Questions and answers on a minibinder for a Cas4 exonuclease

The target is a CRISPR-associated exonuclease, Cas4, from Acidobacteriota; the sequence used may be one domain of it. Cas4 proteins help CRISPR systems acquire new spacers.

Target sequence: MTAAPAVAESEEDALPLSGLQHLAFCPRQWALIHLEQAWEENRLTAEGRLLHERVDLPGQTRRESVRTVRGMWLECRRLRLTGRADVVEFRPEPYPVEYKRGKRKPDDCDAVQLCAQALCLEEMLGASIPAGAIFYGDPRRRLEIPFTPQLRERTEQLAATMHRLYRERITPPAQPGPYCRSCSLINICLPEATATQTGAAHWLSQQLRSLKQDL

The site is mixed in character. On the target's strands, Val69, Met72, Trp73 and Phe90 offer greasy surface, and Met124 and Leu125 on a helix add more. Charges surround it: Arg67, Arg77 and Arg84 are positive, while Glu11, Glu75 and Glu123 are negative.

The binder is a minibinder of 94 residues.

Starting design: DEEREEELDEELDEAFKEFFRKVWKLREEGTLTEESLKAVVKELFGDFVKKEDIDDAIEELLKGYEKKDFSSSPGSTDFLLFGFDFIELIRKAR

Predicted starting complex, target first:
């Protein structure tokens, strides 16, 4: 990296890097979370905190040069991203590790999120980070993810798309498919009812606004 | 006390972000030294530690680093880890 990032002024325009996982899964899910603010309270509060804990990972043999940092703050001015990594191992080079409770998903959404974390770390630290890992709680396995040129390009394209949708306030219509069964927002999204372009997006925005106000 | 710890965590989090940005700029400019690192620590963390103790706290943490040459490229992440160590020291003192 020829120049350190001038990150002091980019946080105002930055979007949560976790949104890339949602966008990769479903653009409408992303919009419901990040534009319509279906889960606003939890996401905005969590992004402002840095967790400082210095421990070896569970079950790991002693490694003299390996140190771990949990909840590390992340920022990327080039992509206008901000967020936090679950764990970064320093060996001494940085190696991001994300912890997921469930099973591996078919769409590489987790890999996109991890790659975004690596892109932030590369800019912040002036380092090259060729891989990271995802620890899935079921079946309790660490999967190494190489950050290939294809994954990096996809991640950057998603970041650009996310910013465009955010700037233009676009909530895409539903695209019903098998993945809707695993979507936590299915009862708000109502994909069968909201697949049409014009009325569904407006109707859904009104329902989400009403639900938020009743809370 | 949970509310007070959350306020401290937020203050330390913001101080760390500023620490990182200032130190990174010094490193980019080639002016990161042990002396300039100490100055940044005093500026950003001085209100979290008694003025009489801060120099000793810095020197104690520096003992954990074999080389105090932050101006070279040995472990481009050493200053980040030093910042985390200092925050942990502040937390233990509370």
């Amino acid at each position: 990296m020829t120049a350190a990032p001038a990150v002091a002024e980019s946080e105002e325009d930055a979007l949560p890097l976790s949104g890339l996982q949602h966008l990769a899964f479903c653009p409408r899910q992303w919009a419901l979370i990040h534009l319509e603010q279906a889960w606003e309270e939890n996401r905005l509060t969590a992004e402002g905190r840095l967790l400082h804990e210095r421990v070896d990972l569970p079950g790991q043999t002693r490694r003299e040069s390996v140190r771990t940092v949990r909840g590390m703050w992340l920022e990327c001015r080039r992509l206008r991203l901000t967020g936090r990594a679950d764990v970064v191992e320093f060996r001494p080079e940085p190696y991001p590790v994300e912890y997921k409770r469930g099973k591996r998903k078919p769409d590489d959404c987790d890999a996109v999120q991890l790659c975004a974390q690596a892109l932030c770390l590369e800019e912040m630290l002036g380092a090259s980070i060729p891989a990271g890992a995802i620890f899935y709680g079921d079946p309790r396995r660490r999967l190494e993810i190489p950050f290939t040129p294809q994954l990096r390009e996809r991640t950057e394209q998603l970041a650009a798309t996310m910013h465009r949708l955010y700037r233009e306030r676009i909530t895409p219509p539903a695209q019903p498919g098998p993945y809707c069964r695993s979507c936590s927002l299915i009862n708000i999204c109502l994909p069968e009812a909201t697949a049409t372009q014009t009325g569904a997006a407006h109707w859904l925005s009104q329902q989400l606004r009403s639900l938020k106000q009743d809370l | 006390d949970e509310e007070r710890e959350e306020e401290l965590d937020e203050e330390l989090d913001e101080a760390f972000k500023e620490f990182f940005r200032k130190v990174w700029k010094l490193r980019e400019e080639g002016t990161l030294t042990e002396e300039s690192l100490k100055a940044v620590v005093k500026e950003l963390f001085g209100d979290f530690v008694k003025k009489e103790d801060i120099d000793d706290a810095i020197e104690e943490l520096l003992k954990g680093y074999e080389k105090k040459d932050f101006s070279s490229s040995p472990g481009s992440t050493d200053f980040l880890l030093f910042g985390f160590d200092f925050i942990e020291l502040i937390r233990k003192a509370r």

It meets the target with two helices. On helix 1, the binder's Phe20 and Trp24 pack against the greasy surface, while Asp13 and Arg21 form salt bridges. On helix 4, Thr77, Leu80, Leu81 and Phe84 pack, and Asp85 pairs with target Arg67. No binding was measured for this document: structures and effects alike are computed. Each trial changes the reference, the best design so far.

Is the Ser76Ala, Phe84Arg variant predicted to strengthen or weaken binding to the target? Predicted to weaken it, by a large margin, so the starting design remains the reference. Both positions are on helix 4. Ser76 only grazes target Leu125, but Phe84 packs on target Val69 and Met72. The variant's placement on the target is too uncertain for its new contacts to be read. A likely reason is that arginine puts a charge where the target offers greasy side chains, though the two mutations are not separated.

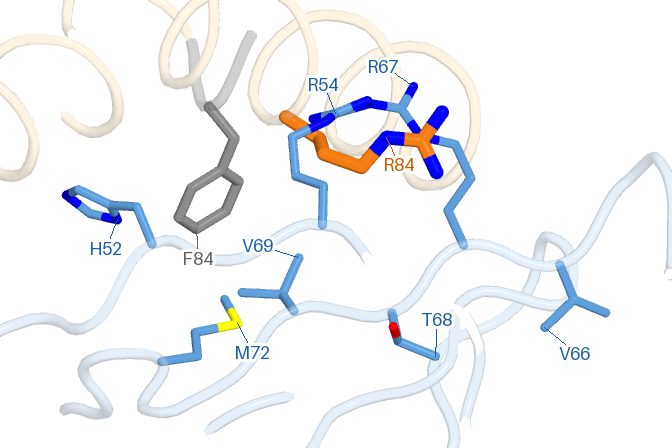
Phe84Arg near target Val69 and Met72, with the old side chain gray, the new one orange and the target's residues blue; the variant is laid onto the earlier design's pose. The close-ups each come from a single predicted structure, whose polar contacts are dashed; the discussion ignores those that don't recur across predictions.

Is binding to the target diminished in the Thr77Ile, Leu81Phe variant? No; it is predicted to be enhanced, plainly, and both mutations enter the reference. On helix 4, residue 77 packs on target Phe90 before and after, but isoleucine is greasier than threonine. Residue 81 keeps its packing on target Arg67 and Phe90, and as phenylalanine also reaches Val69. The gain probably comes from more greasy surface being covered; how the two share it is unknown.

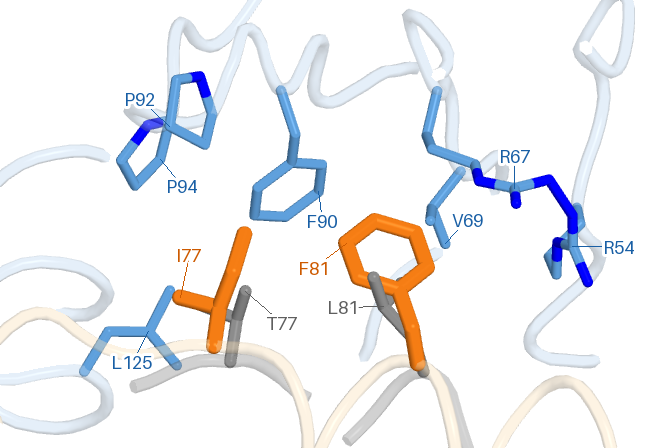
Leu81Phe and Thr77Ile beside target Arg67, Val69 and Phe90.

Is the Phe16Tyr, Lys68Glu pair harmful or helpful to the complex with the target? Harmful, by prediction, so the reference stands. Neither original residue, Phe16 on helix 1 or Lys68 in a loop, has a steady contact with the target. The variant gains several: Tyr16 packs on target Leu50, Glu68 forms a salt bridge with target Arg63, and the binder's Asp9 pairs with target Arg49. The pose shifts as well. These added contacts do not explain the poorer prediction; they show only that a longer contact list need not mean a better design.

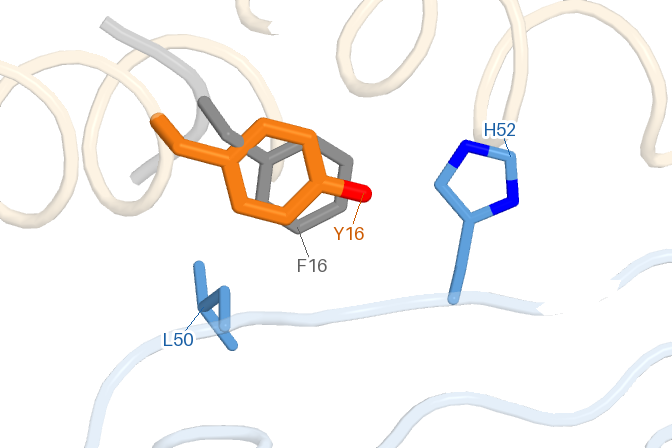
Phe16Tyr near target Leu50 and His52.

Verdict on Phe20Met with Trp24Arg? Beneficial, plainly so by prediction, and both are carried forward. These helix 1 residues face the target's helix and nearby strands. Phe20 packs on target Trp73, Met124 and Leu125, whereas Met20 touches them only lightly. Trp24 packs on target Arg77, Glu123 and Met124; Arg24 keeps the first two and forms a salt bridge with Glu123, despite lying near the like charge of Arg77. The new charge pair may outweigh the lost packing, but the mutations were tried only together.

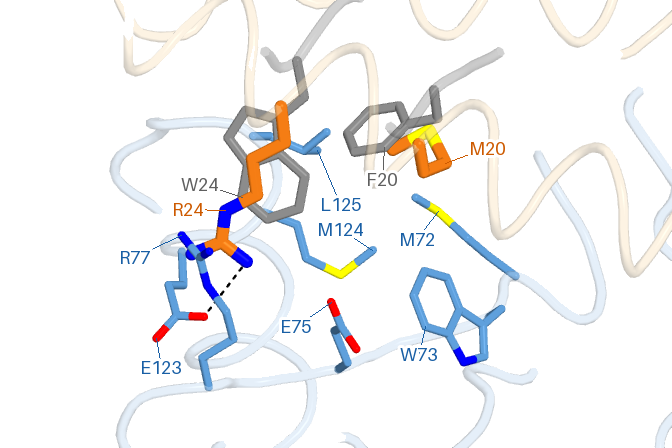
Trp24Arg and Phe20Met near target Trp73, Arg77, Glu123 and Met124.

Is the Lys17Phe, Glu28Gln variant predicted to strengthen or weaken binding to the target? Predicted to weaken it greatly; the reference is unchanged. Both residues are on helix 1. Lys17 packs on target Trp73 but sits near the like-charged Arg84; Phe17 packs on Trp73 and Glu75. Glu28 has a salt bridge with target Arg77, and Gln28 has no steady contact. The pose shifts too, and the binder's Asp13 gives up its salt bridge with target Arg84. Lost charge pairing is a plausible cause, since glutamine is neutral.

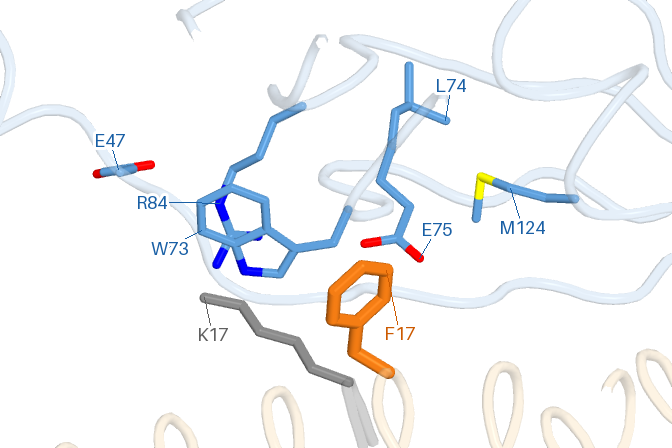
Lys17Phe near target Trp73, Glu75 and Arg84.

Is binding to the target diminished in the Arg27Phe, Asp85Gln variant? Yes, predicted to be much diminished, and the reference is kept. On helix 1, the side chain of Arg27 hydrogen-bonds to the backbone of target Leu125 and packs on that residue. On helix 4, Asp85 forms a salt bridge with target Arg67. The variant has no reliable placement, so its contacts cannot be compared. Phenylalanine cannot make a side-chain hydrogen bond and glutamine carries no charge, so both anchors may suffer; which matters more is not resolved.

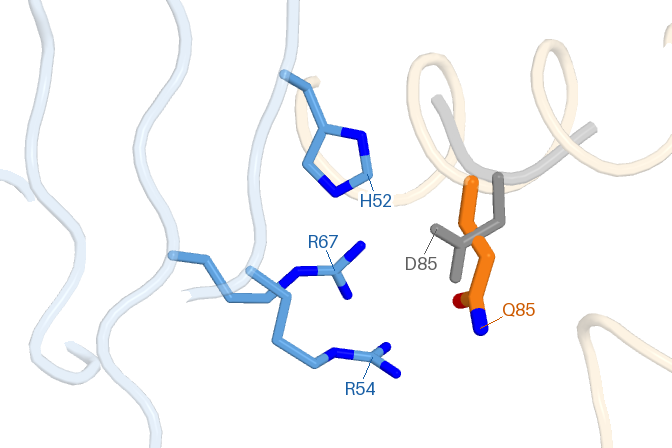
Asp85Gln near target Arg67, with the variant laid onto the earlier design's pose.

Is the Asp13Glu, Val40Ala pair harmful or helpful to the complex with the target? Helpful, and by a large predicted margin; both mutations join the reference. The direct contacts would not suggest it. Asp13, on helix 1, has a salt bridge with target Arg84 that Glu13 does not keep, and residue 40, on helix 2, has no steady contact either way. But the pose shifts: the binder's Arg24 adds a salt bridge with target Glu75, and Arg27 now hydrogen-bonds to the backbone of Glu123 and packs on Gly126. Better use of these two arginines may account for the gain, though not for which mutation causes it.

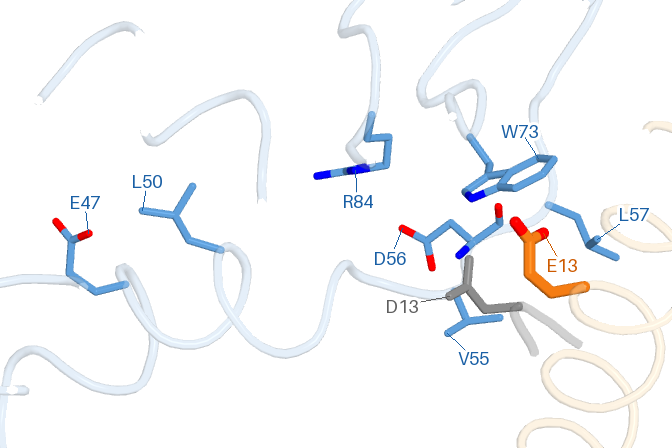
Asp13Glu near target Leu50, Trp73 and Arg84.

Verdict on Glu18Lys with Leu61Ala? Detrimental, by a large predicted margin, so neither is kept. Glu18, on helix 1, lies near the like-charged target Glu11, which might make lysine look attractive, yet Lys18 finds no steady contact. Leu61, on helix 3, does not touch the target as leucine or as alanine. The losses appear elsewhere: Arg24 drops its salt bridge with target Glu75, and Arg27 its backbone hydrogen bond and its packing on Leu125. The contacts at the mutated positions do not explain why.

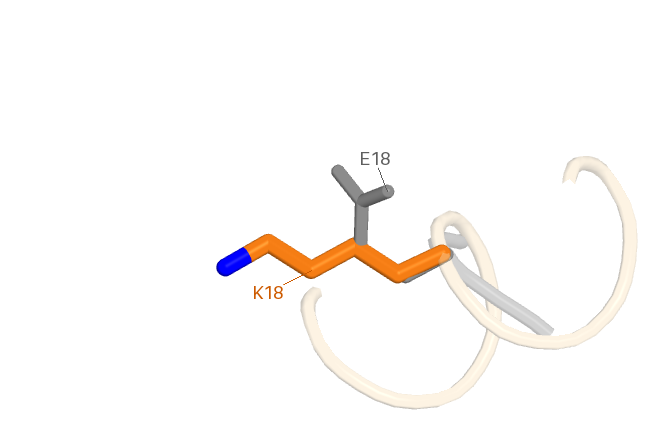
Glu18Lys on the binder, where no target residue is close enough to be drawn.

Is the Lys17Ile, Phe84Lys variant predicted to strengthen or weaken binding to the target? Predicted to weaken it, greatly, and the reference stays. In the reference, Lys17 on helix 1 packs on target Trp73, while Phe84 on helix 4 packs on target Gln60 and Val69. The variant's placement is again too uncertain to read. Lysine, like the arginine tried earlier at 84, brings a positive charge in place of a greasy ring, which probably suits Val69 poorly; the change at 17 may contribute.

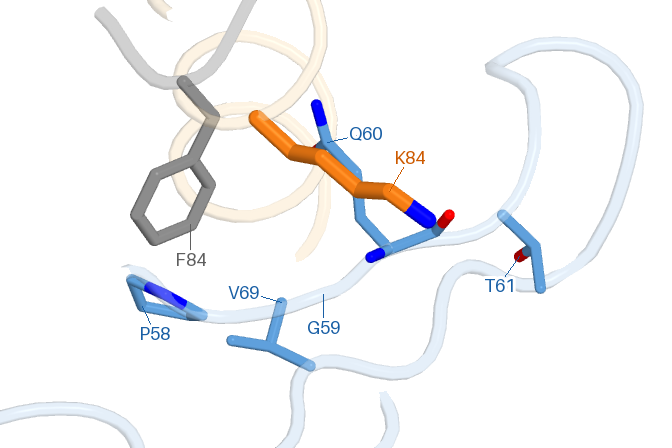
Phe84Lys near target Gln60 and Val69, with the variant laid onto the earlier design's pose.

Is binding to the target diminished in the Ala57Gly, Phe84Glu variant? Yes, much diminished by prediction, so the reference holds. Residue 57, on helix 3, makes no steady contact in either form. Phe84 loses its packing on target Gln60 and Val69; in a different pose, Glu84 has only a hydrogen bond between its own backbone and that of target Arg70. A negative charge thus fares no better here than a positive one, which suggests that losing the greasy ring matters more than the sign of the charge. Ala57Gly remains a possible contributor.

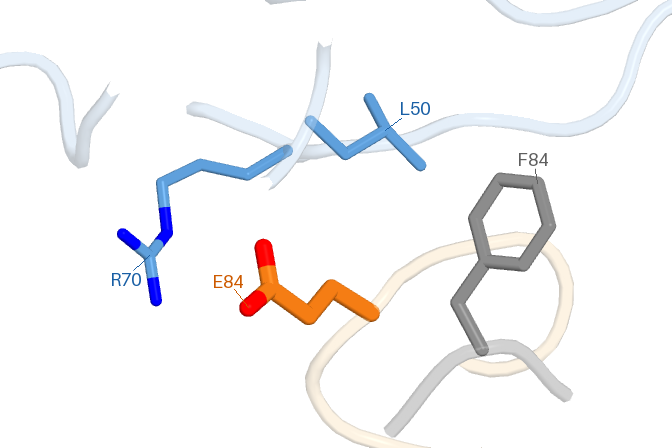
Phe84Glu near target Leu50 and Arg70, with the old binder laid onto the new pose.

Is the Arg27Gln, Phe81Met pair harmful or helpful to the complex with the target? Harmful, with a large predicted loss; the reference is retained. Met81, on helix 4, packs on the same target residues as Phe81: Arg67, Val69 and Phe90. Gln27, on helix 1, loses everything Arg27 had, namely the hydrogen bond to the backbone of target Glu123 and the packing on Leu125 and Gly126. The pose shifts, and Arg24 loses its salt bridge with target Glu75. The shorter, uncharged glutamine is the likelier culprit, but the pair does not prove it.

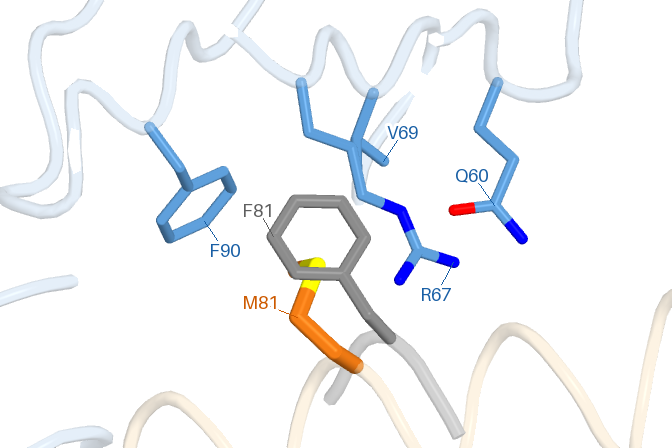
Phe81Met near target Arg67, Val69 and Phe90.

Verdict on Leu89Ala with Arg91Leu? Detrimental, again by a large predicted margin, and the reference does not change. Both residues are near the end of helix 4, and neither touches the target steadily. Leu91 gains packing on target Leu57, but Arg27 loses its packing on Gly126, Ser76 on Leu125 and Phe81 on Val69. New contacts thus come with losses elsewhere, and the contacts alone do not say what drives the exchange.

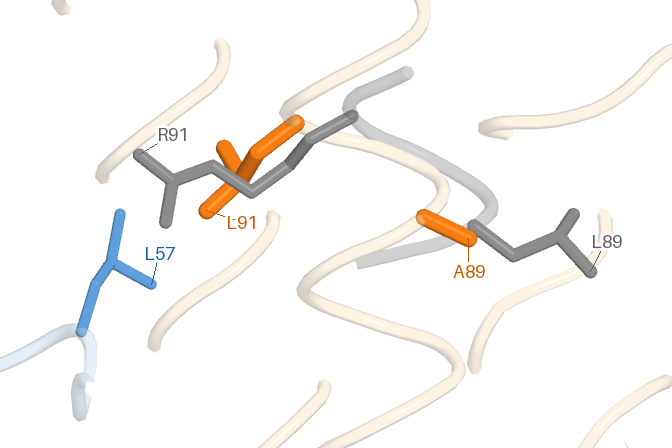
Arg91Leu and Leu89Ala near target Leu57.

Is the Phe16Tyr, Ile77Val variant predicted to strengthen or weaken binding to the target? Predicted to weaken it, plainly, so the reference stands. In the current pose, Phe16 on helix 1 packs on target Trp73, while Tyr16 merely brushes Met72 and Trp73. On helix 4, Val77 still packs on target Phe90. Arg27, Ser76 and Phe81 each lose a contact as well. Tyrosine's added polar group and valine's smaller side chain could both reduce greasy packing.

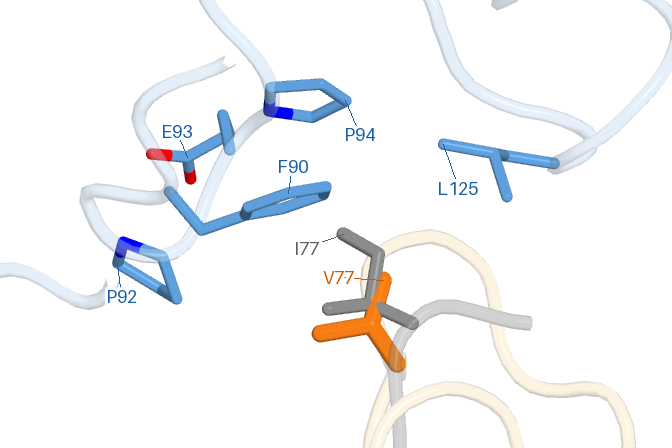
Ile77Val near target Phe90, Pro92 and Leu125.

Is binding to the target diminished in the Glu10Gln, Ile77Glu variant? Yes, predicted to be greatly diminished; the reference is kept. Residue 10, on helix 1, has no steady contact before or after. Glu77 still packs on target Phe90, but the whole pose is different. A charged side chain is a poor match for an aromatic ring, a likely reason for the loss, although Glu10Gln came with it.

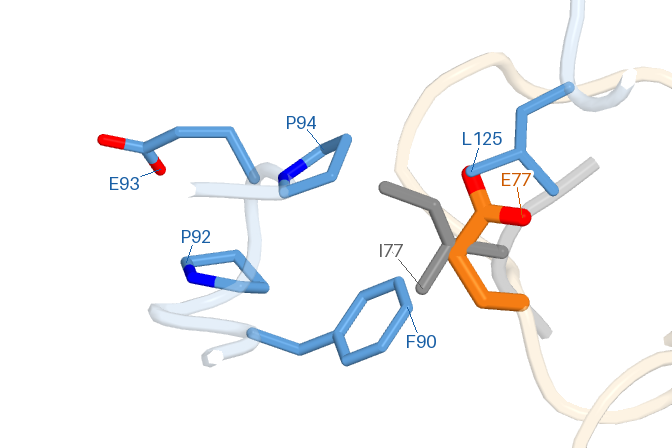
Ile77Glu near target Phe90, Pro92 and Leu125.

Is the Lys17Arg, Arg27Trp pair harmful or helpful to the complex with the target? Harmful, by a large predicted margin, so the reference remains. On helix 1, Arg17 packs on target Trp73 as Lys17 does, but now lies near the like-charged Arg84. Trp27 has no steady contact, so Arg27's hydrogen bond to the backbone of Glu123 and its packing are gone. Arg24 also loses its salt bridge with target Glu75. Tryptophan is large but uncharged, and it seems a poor substitute for arginine here.

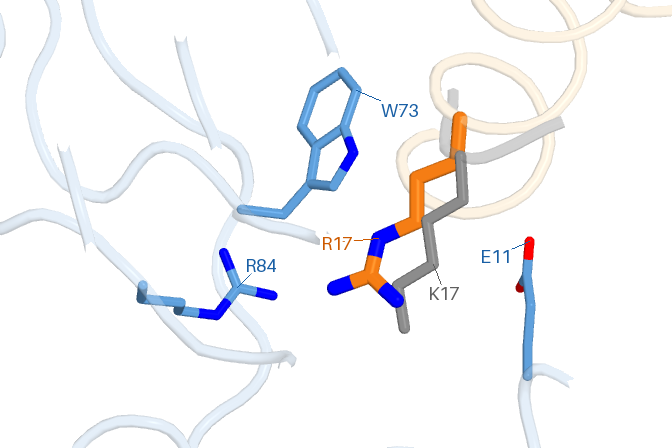
Lys17Arg near target Glu11, Trp73 and Arg84.

Verdict on Phe81Tyr with Asp85Lys? Detrimental, with a large predicted loss, and the reference is unchanged. Both are on helix 4. Tyr81 keeps Phe81's packing on target Arg67, Val69 and Phe90 and adds Thr68. Asp85 has a salt bridge with target Arg67, whereas Lys85 only skims Thr68. The pose shifts, and Arg24 again loses its pairing with target Glu75. Replacing a negative charge with a positive one near Arg67 is the likeliest fault, though Phe81Tyr is not cleared.

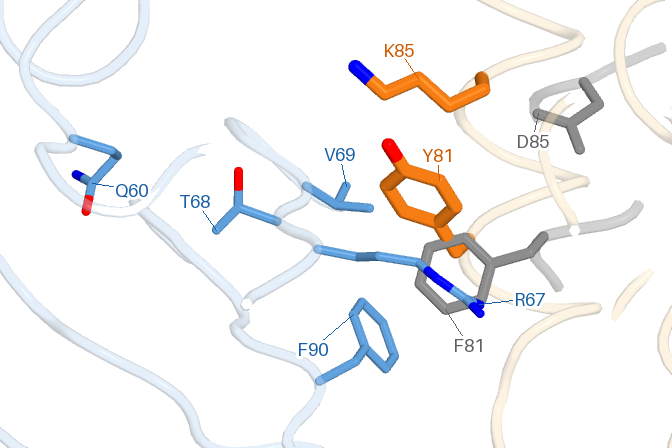
Phe81Tyr and Asp85Lys near target Arg67, Thr68, Val69 and Phe90.

Which design comes out best overall? The reference carrying Thr77Ile, Leu81Phe, Phe20Met, Trp24Arg, Asp13Glu and Val40Ala, with predicted binding far better than that of the starting design.

Final design: DEEREEELDEELEEAFKEFMRKVRKLREEGTLTEESLKAAVKELFGDFVKKEDIDDAIEELLKGYEKKDFSSSPGSIDFLFFGFDFIELIRKAR

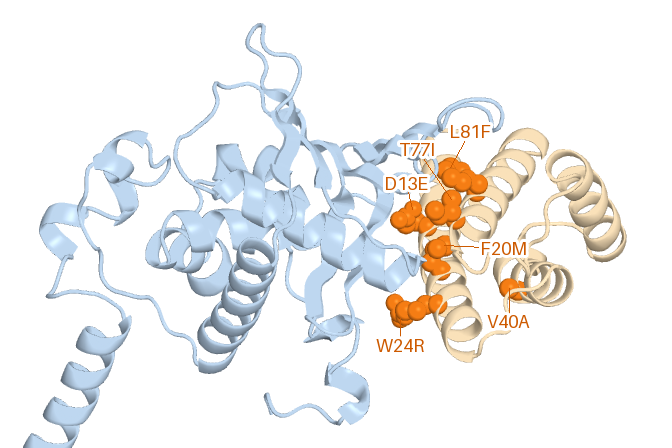
The whole final complex, with the target pale blue, the binder pale orange and the side chains that differ from the start shown as orange spheres.

What, then, does this target want from a binder? On helix 4, the predictions favor greasy side chains facing the strands. Position 84 favors phenylalanine: arginine, lysine and glutamate all do much worse there, each alongside another mutation. Position 77 favors isoleucine, with valine and glutamate both faring worse in pairs. Position 81 does best as phenylalanine, though the partners of methionine and tyrosine may explain their losses. Position 85 favors aspartate, opposite target Arg67; neutral glutamine and positive lysine both accompany large losses.

On helix 1, the predictions favor arginine at 27, where phenylalanine, glutamine and tryptophan all accompany large losses, and arginine at 24, near target Glu75 and Glu123. Glutamate at 28 suits target Arg77. Lysine is best kept at 17 and phenylalanine at 16, though partner mutations cloud both cases. What to avoid is a charge in place of the greasy residues at 77 and 84, the loss of a charge that has a partner on the target, and trust in new edge contacts when the central ones slip. Because every trial pairs two mutations, these are leanings to test one at a time, not settled rules.